Side-chain swaps in a nanobody against a NIL domain-containing protein

The target, a NIL domain-containing protein from Verrucomicrobiae, has this sequence: MAVKKKTTKKAKKTKPAIKPKSPARAATKERKAARLWLMFPQRLITKPVVWELSKKFPVITNVRQASVTGEIGLVCLELEGLTKDVKKAVSWLERRGVSVEPVEINVIGS

The binder is a nanobody of 118 residues, which starts as: QVQLVEYGGGSVQAGGYLRLSCVASGSNFRRLDMGWYRQAPGKERELVASIDIFGDIKYADSVKGRFTISRDNAKNTVYLQMNSLKPEDTAVYYCAAQLIRDLDRLYWGQGTQVTVSS

Predicted starting complex, target first:
């Protein structure tokens, strides 16, 4: 793994996808609606995680289904917003301890 | 903790084609945003194509219509089909991955040389 050669990864890391010369246009305002299966471990079932997410990120949340036992919470959640904000929200969910499975992850290509 | 190995580089005449593949290991492939970058001598490393965990794809303008990225989650592999190659495509091509739970860290493969002769 080239990252083990620390001198190249850490010190010379240019923001690969966020280059200013990118022709991605002045308006990187791509919006997305992502449907996600969220699995809550037992410790999170009683926590207002979807509310916390909606307060932290400028995304629209829409709970499609919820099924909660005493051991696991399973929620189908749609997130809508700028792609960067949707990704940050998913990142936060994963770090919060929620398992996230995008519904269309197995679709290859466009 | 994410390990990436590129395959498929080589030399080809202008107008030819190559297919790169990158096998990922060490983490759940379905939670990886994947991309191909390239770096020509004397230039900065630039994004060529990316495919995220949602299946959304981006291409650099210079390769649109000629290059195709795809992913096979069952094989933990991302591909870059490069058609209509030009000498300007000559570069070291790197596979890159980002775990969705850690948006500040990018993992890199070792790179594979692609050389396009006139």
């Amino acid at each position: 793994m080239a990252v083990k050669k620390k001198t190249t990864k850490k010190a010379k890391k240019t923001k690969p996808a966020i280059k200013p010369k990118s022709p991605a246009r002045a308006a990187t305002k791509e919006r997305k609606a992502a449907r996600l299966w969220l699995m809550f471990p037992q410790r999170l079932i009683t926590k207002p995680v979807v509310w916390e997410l909606s307060k932290k990120f400028p995304v629209i949340t829409n709970v499609r289904q919820a099924s909660v036992t005493g051991e696991i919470g399973l929620v189908c959640l749609e997130l809508e917003g700028l792609t960067k904000d949707v990704k940050k929200a998913v990142s936060w969910l994963e770090r919060r301890g929620v398992s996230v499975e995008p519904v269309e992850i197995n679709v290859i290509g466009s | 903790q994410v390990q990436l190995v590129e395959y498929g580089g080589g030399s080809v005449q202008a107008g030819g084609y190559l297919r790169l593949s990158c096998v990922a290991s060490g983490s759940n492939f379905r939670r990886l945003d994947m991309g191909w970058y390239r770096q020509a001598p004397g230039k900065e490393r630039e994004l060529v194509a990316s495919i995220d965990i949602f299946g959304d794809i981006k291409y650099a303008d210079s390769v649109k219509g000629r290059f195709t990225i795809s992913r096979d989650n069952a094989k933990n592999t991302v591909y870059l089909q490069m058609n209509s190659l030009k000498p300007e495509d000559t570069a070291v091509y790197y596979c890159a991955a980002q775990l969705i739970r850690d948006l500040d860290r990018l993992y890199w493969g070792q790179g594979t040389q692609v050389t396009v002769s006139s």

Residues are numbered sequentially along each chain, not by an antibody scheme. The site on the target combines a helical stretch from V86 to R95, the strand residues K32, A34, L36, V100 and P102, and loop residues that include P23, E30 and E104. It mixes charges of both signs with nonpolar surface. Every structure and outcome described here is computed, and none has been measured. Each variant carries one swap in the binder and is compared with the parent, the best design up to that point.

The first variant, R31N in CDR1, has much weaker predicted binding than the starting design. In the parent, R31 lies against the target's E94, forms salt bridges with E94 and E101, and donates a hydrogen bond to the backbone of V100. Asparagine is shorter and uncharged, and the model cannot place the variant reliably. In this parent, the interface seems to depend on the arginine's charge or reach.

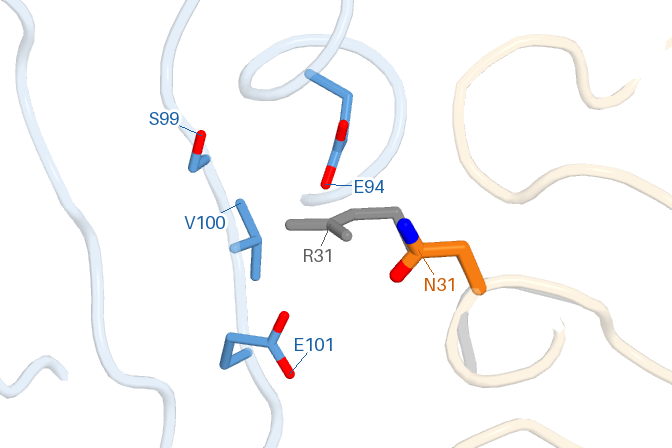
R31N laid onto the parent's pose, with the old side chain in gray, the new one in orange, and the target's E94, S99, V100 and E101 in blue. Dashes in these pictures mark polar contacts in a single prediction; the text follows the consensus of the predictions, so the two can differ.

With G55R in CDR2, predicted binding is essentially unchanged. G55 has no lasting contact with the target, and although the binder shifts, the new arginine only grazes the target's E104. The charges are complementary, but no salt bridge forms, and the starting design remains the parent.

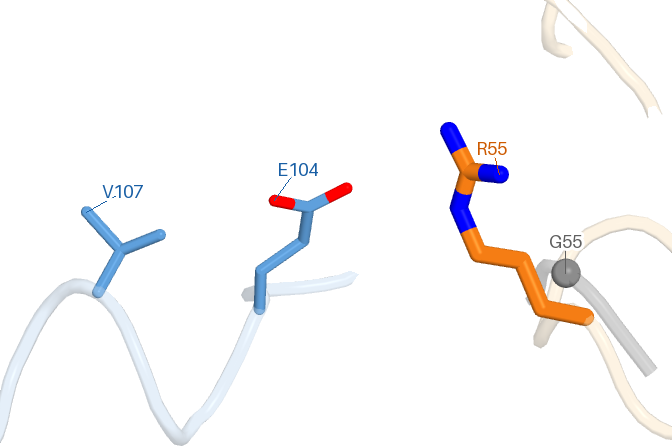
G55R with the target's E104 and V107.

D56N, also in CDR2, makes predicted binding much weaker. The binder's D56 forms a salt bridge with the target's K32, whereas the variant has no dependable pose. Asparagine is close to aspartate in size and shape, so the missing negative charge is the likely cause.

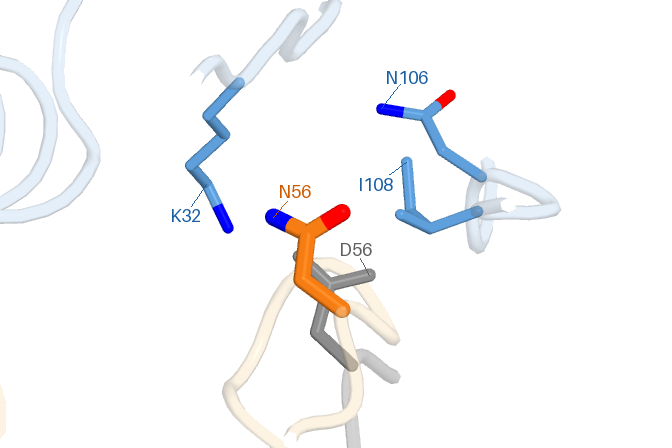
D56N with the target's K32, N106 and I108.

Predicted binding is weaker for I100L in CDR3. The binder's I100 rests on K87 and V90 of the target helix, and its backbone forms a hydrogen bond with S91. Leucine is similarly nonpolar but branches one carbon farther from the backbone, and the variant's placement becomes uncertain. This suggests that shape matters here.

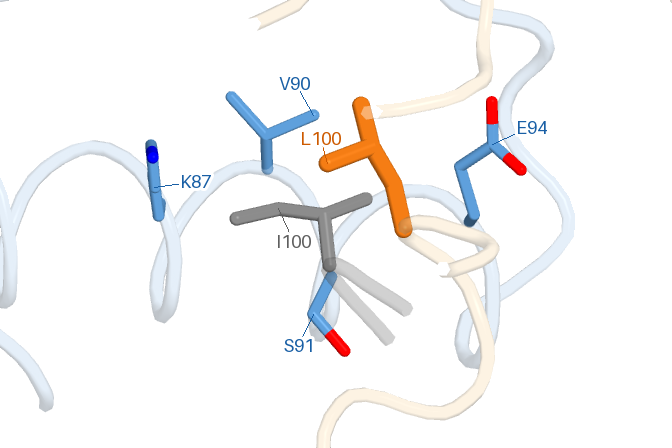
I100L with the target's K87, V90, S91 and E94.

The CDR2 swap F54Y gives much weaker predicted binding. The ring of F54 sits among the target's K32, A34, V86 and P102, in a largely nonpolar patch where the strands meet the helix. No reliable pose emerges with tyrosine. Its added hydroxyl may lack room, or may be buried without a hydrogen-bonding partner.

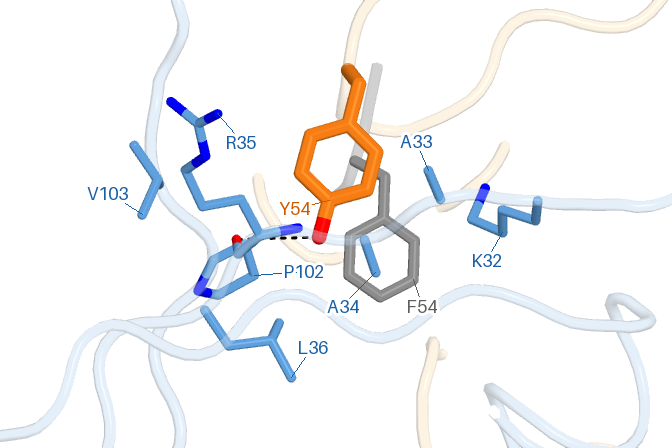
F54Y with target residues including K32, A34, L36 and P102.

For F29S in CDR1, predicted binding is stronger. Neither the phenylalanine nor the serine keeps a steady contact with the target, so contacts at this position do not explain the result. The binder does move, and removing a bulky ring may let CDR1 settle differently. This variant becomes the parent.

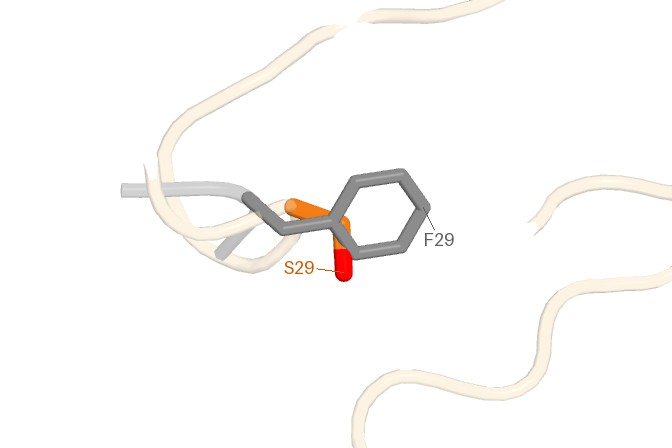
F29S, with the old binder laid onto the new pose and no target residue near enough to be drawn.

R31N, now made in the parent that carries S29, gives stronger predicted binding. Here R31 still lies against the target's E94 and pairs with E94 and E101, but it no longer has its hydrogen bond to the V100 backbone. N31 gives up the salt bridges and, in a shifted pose, forms hydrogen bonds with both E94 and that backbone. The two tests of R31N differ only at position 29, so the swap's effect appears to depend on its neighbour, perhaps because S29 lets the loop bring a short amide within reach. The parent now carries F29S and R31N.

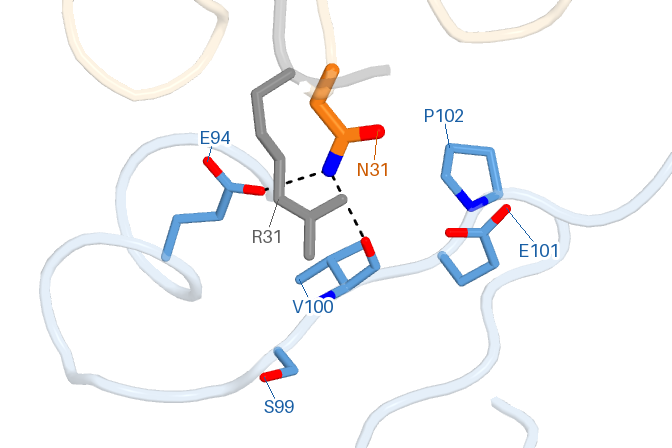
R31N in the S29 parent, with target residues including E94, V100 and E101.

I100M leaves predicted binding about where it was. In this parent, I100 touches the target's K87, V90 and E94. Methionine retains K87, V90 and the backbone hydrogen bond to S91, and although it loses E94, the binder's S29 and R101 gain hydrogen bonds to that residue. A flexible nonpolar chain can probably adapt to the helix in a way that leucine, in the earlier parent, does not. The parent keeps I100.

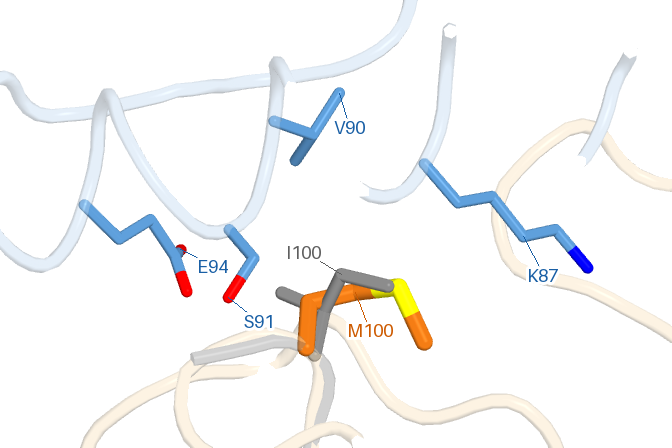
I100M with the target's K87, V90, S91 and E94.

Swapping in a ring with I53Y, in CDR2, makes predicted binding weaker. I53 rests on the target's P102. Tyrosine keeps that contact, reaches V90 and forms a hydrogen bond with the V100 backbone, while the binder's L103 comes against K87 as the pose shifts. However, the binder's N31 loses its hydrogen bonds to E94 and V100. The tyrosine seems to displace N31 from a shared backbone partner, at a cost that its new contacts do not repay.

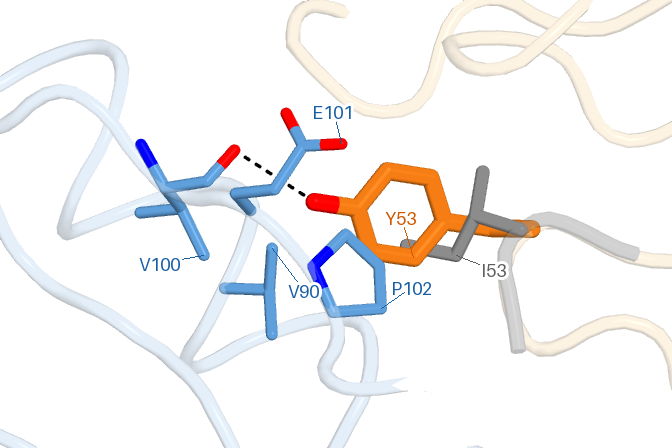
I53Y with the target's V90, V100, E101 and P102.

Predicted binding is much weaker with D52I in CDR2. D52 lies against the target's K87 and forms a salt bridge with it. Isoleucine could in principle touch the lysine's carbon chain, but it offers nothing to the charged tip, and the model finds no convincing pose.

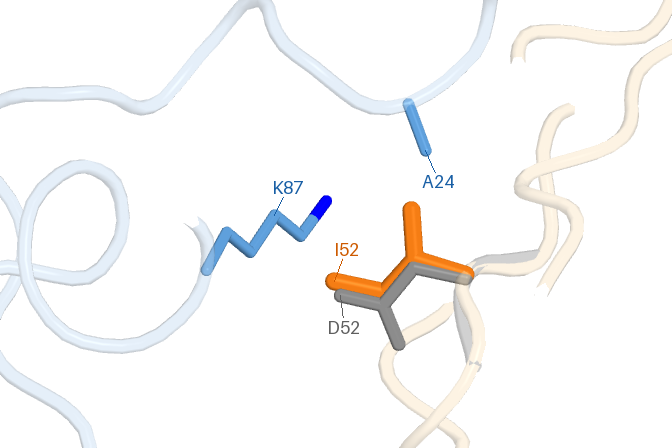
D52I laid onto the parent's pose, with the target's A24 and K87.

D52Q likewise results in much weaker predicted binding. Glutamine is polar and can accept a hydrogen bond from lysine, yet this variant also lacks a reliable placement. A longer, neutral amide appears to be no substitute for the aspartate's salt bridge with the target's K87.

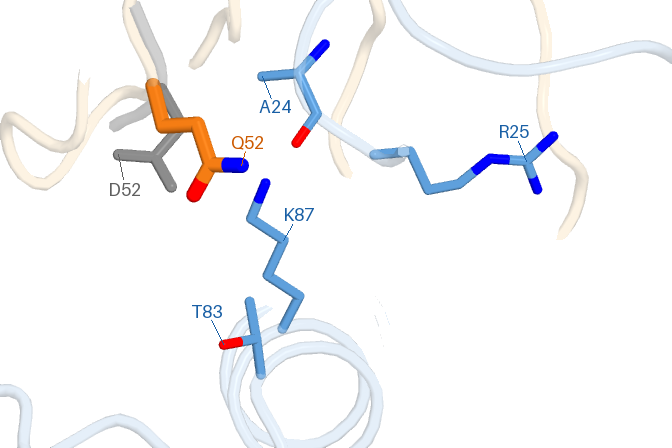
D52Q laid onto the parent's pose, with the target's A24, R25, T83 and K87.

With D52V, predicted binding is again much weaker, and the pose is uncertain. Valine is close to aspartate in size, so excess bulk is an unlikely explanation. All three replacements remove the negative charge beside the target's K87, which is the simplest account of their shared outcome. D52 stays.

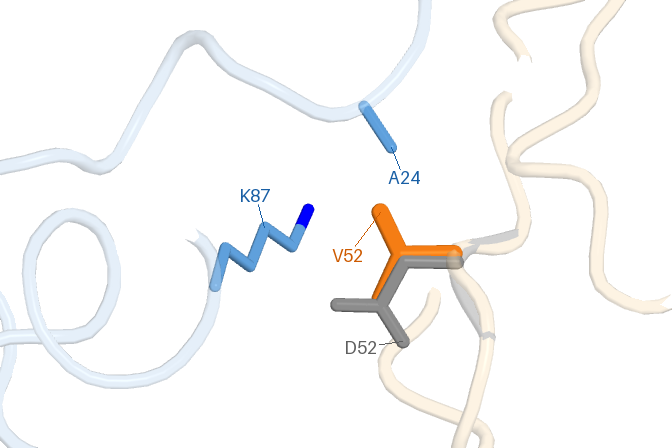
D52V laid onto the parent's pose, with the target's A24 and K87.

The variant I100Q has much weaker predicted binding. The model no longer settles on a pose, whereas I100 fits against the target's K87, V90 and E94. Glutamine resembles the tolerated methionine in length but ends in a polar amide, which probably suits V90 poorly. Taken with leucine, the results suggest that this position needs both nonpolar character and a compatible shape.

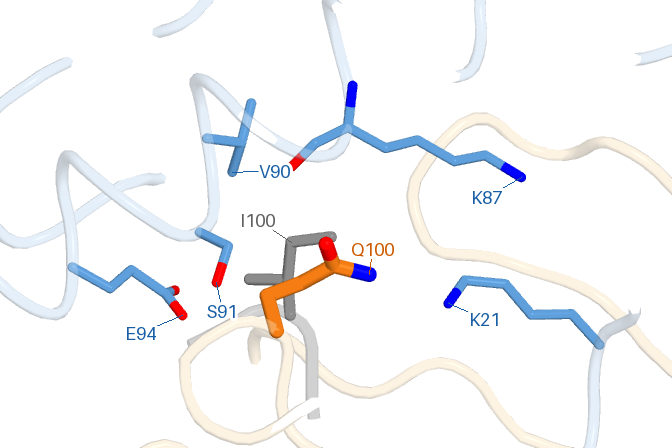
I100Q with the target's K21, K87, V90, S91 and E94.

D56L makes predicted binding weaker. The salt bridge to the target's K32 gives way to glancing contacts with K32 and T83, and as the binder shifts, its F54 loses contact with K32 and K87. As with asparagine, the lost charge is the probable cause, and this variant suggests that D56 also helps to hold the nearby ring in place.

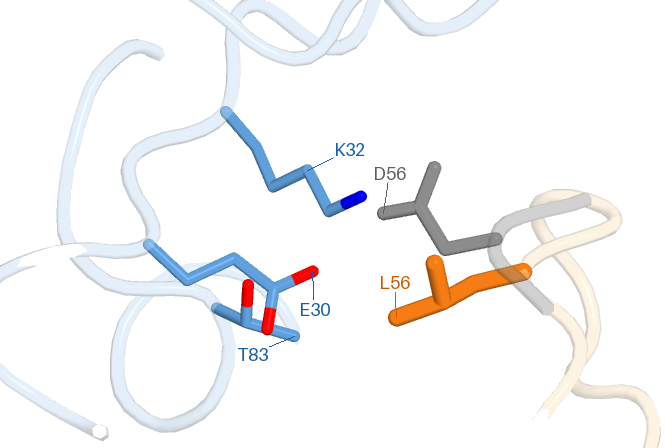
D56L with the target's E30, K32 and T83.

L106P in CDR3 brings no appreciable change in predicted binding. Neither leucine nor proline has a persistent target contact in this comparison, although the pose moves. The position seems to contribute little, and the parent retains L106.

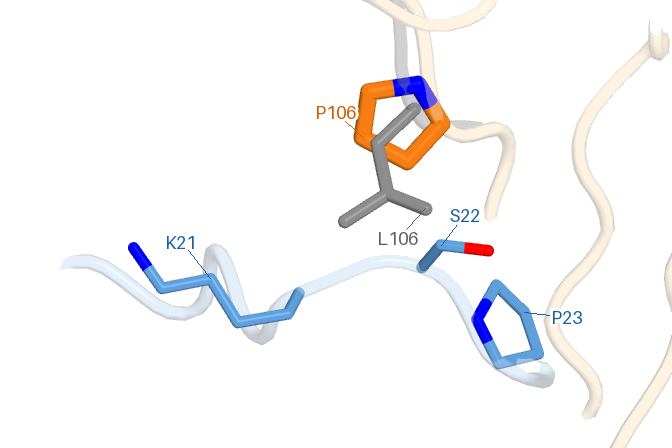
L106P with the target's K21, S22 and P23.

For D33S in CDR1, predicted binding is much weaker. D33 forms a salt bridge with the target's K87, the lysine that the binder's D52 also engages. With a small, neutral serine, the variant cannot be positioned with confidence. Both aspartates therefore seem necessary, since neither covers for the loss of the other.

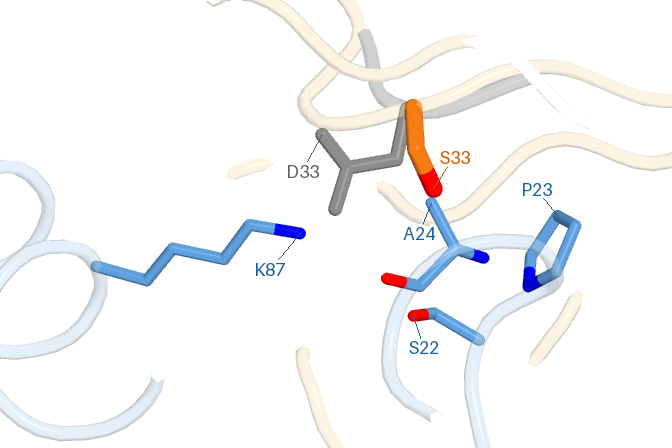
D33S laid onto the parent's pose, with the target's S22, P23, A24 and K87.

G55R, made in the parent with S29 and N31, gives stronger predicted binding. Where glycine has no lasting contact, arginine now forms a salt bridge with the target's E104. The pose shifts, and the binder's S29 gains a hydrogen bond to E94. The CDR1 swaps may have positioned the binder so that R55 can pair with a glutamate it previously only grazed, though their separate roles in this are untested. G55R is carried forward.

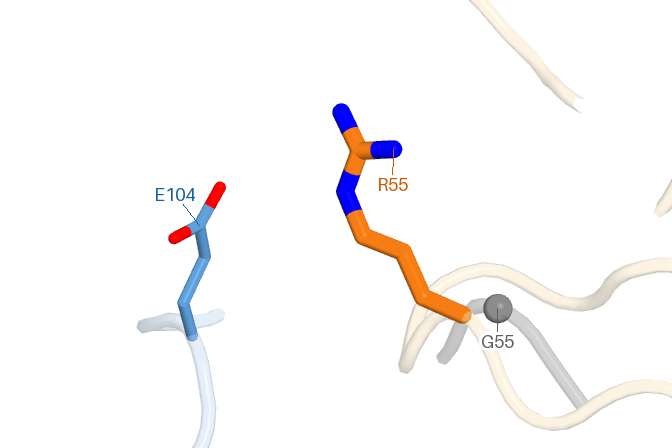
G55R in the parent with S29 and N31, shown with the target's E104.

The best design overall combines F29S, R31N and G55R. Its predicted binding is much stronger than that of the starting design, and its interface is modelled with confidence. Its sequence is: QVQLVEYGGGSVQAGGYLRLSCVASGSNSRNLDMGWYRQAPGKERELVASIDIFRDIKYADSVKGRFTISRDNAKNTVYLQMNSLKPEDTAVYYCAAQLIRDLDRLYWGQGTQVTVSS

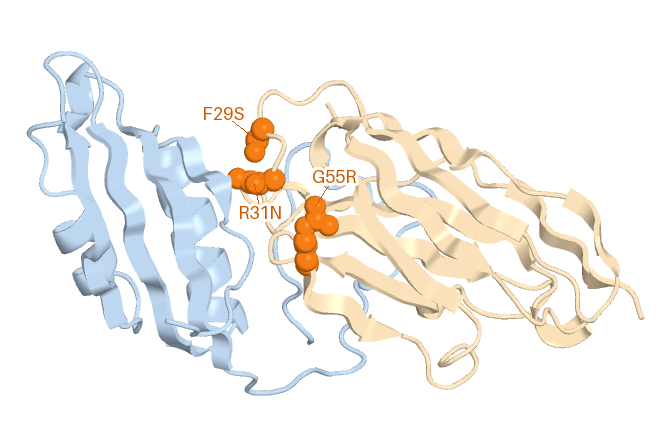
The whole final complex, with the target in pale blue, the binder in pale orange and the side chains that differ from the start as orange spheres.

Against this target, the predictions favor a binder with aspartates at 33 and 52 to meet the target's K87, and another at 56 to meet K32. Every neutral replacement tried at these positions weakens predicted binding. The nonpolar contacts are best served by phenylalanine at 54 against the target's A34, V86 and P102, isoleucine at 53 against P102, and isoleucine or methionine at 100 against V90 and K87. Tyrosine at 53 or 54 and leucine or glutamine at 100 are best avoided. The binder's K58, R101 and L103 also meet the target, but their side chains were not varied.

Around the target's E94 and the V100 backbone, the predictions favor small polar residues, with serine at binder position 29 and asparagine at 31. Arginine at 55 then adds a salt bridge to E104. These preferences come as a set, since N31 is disfavored while F29 remains, and R55 brings a predicted gain only in the parent with both CDR1 swaps.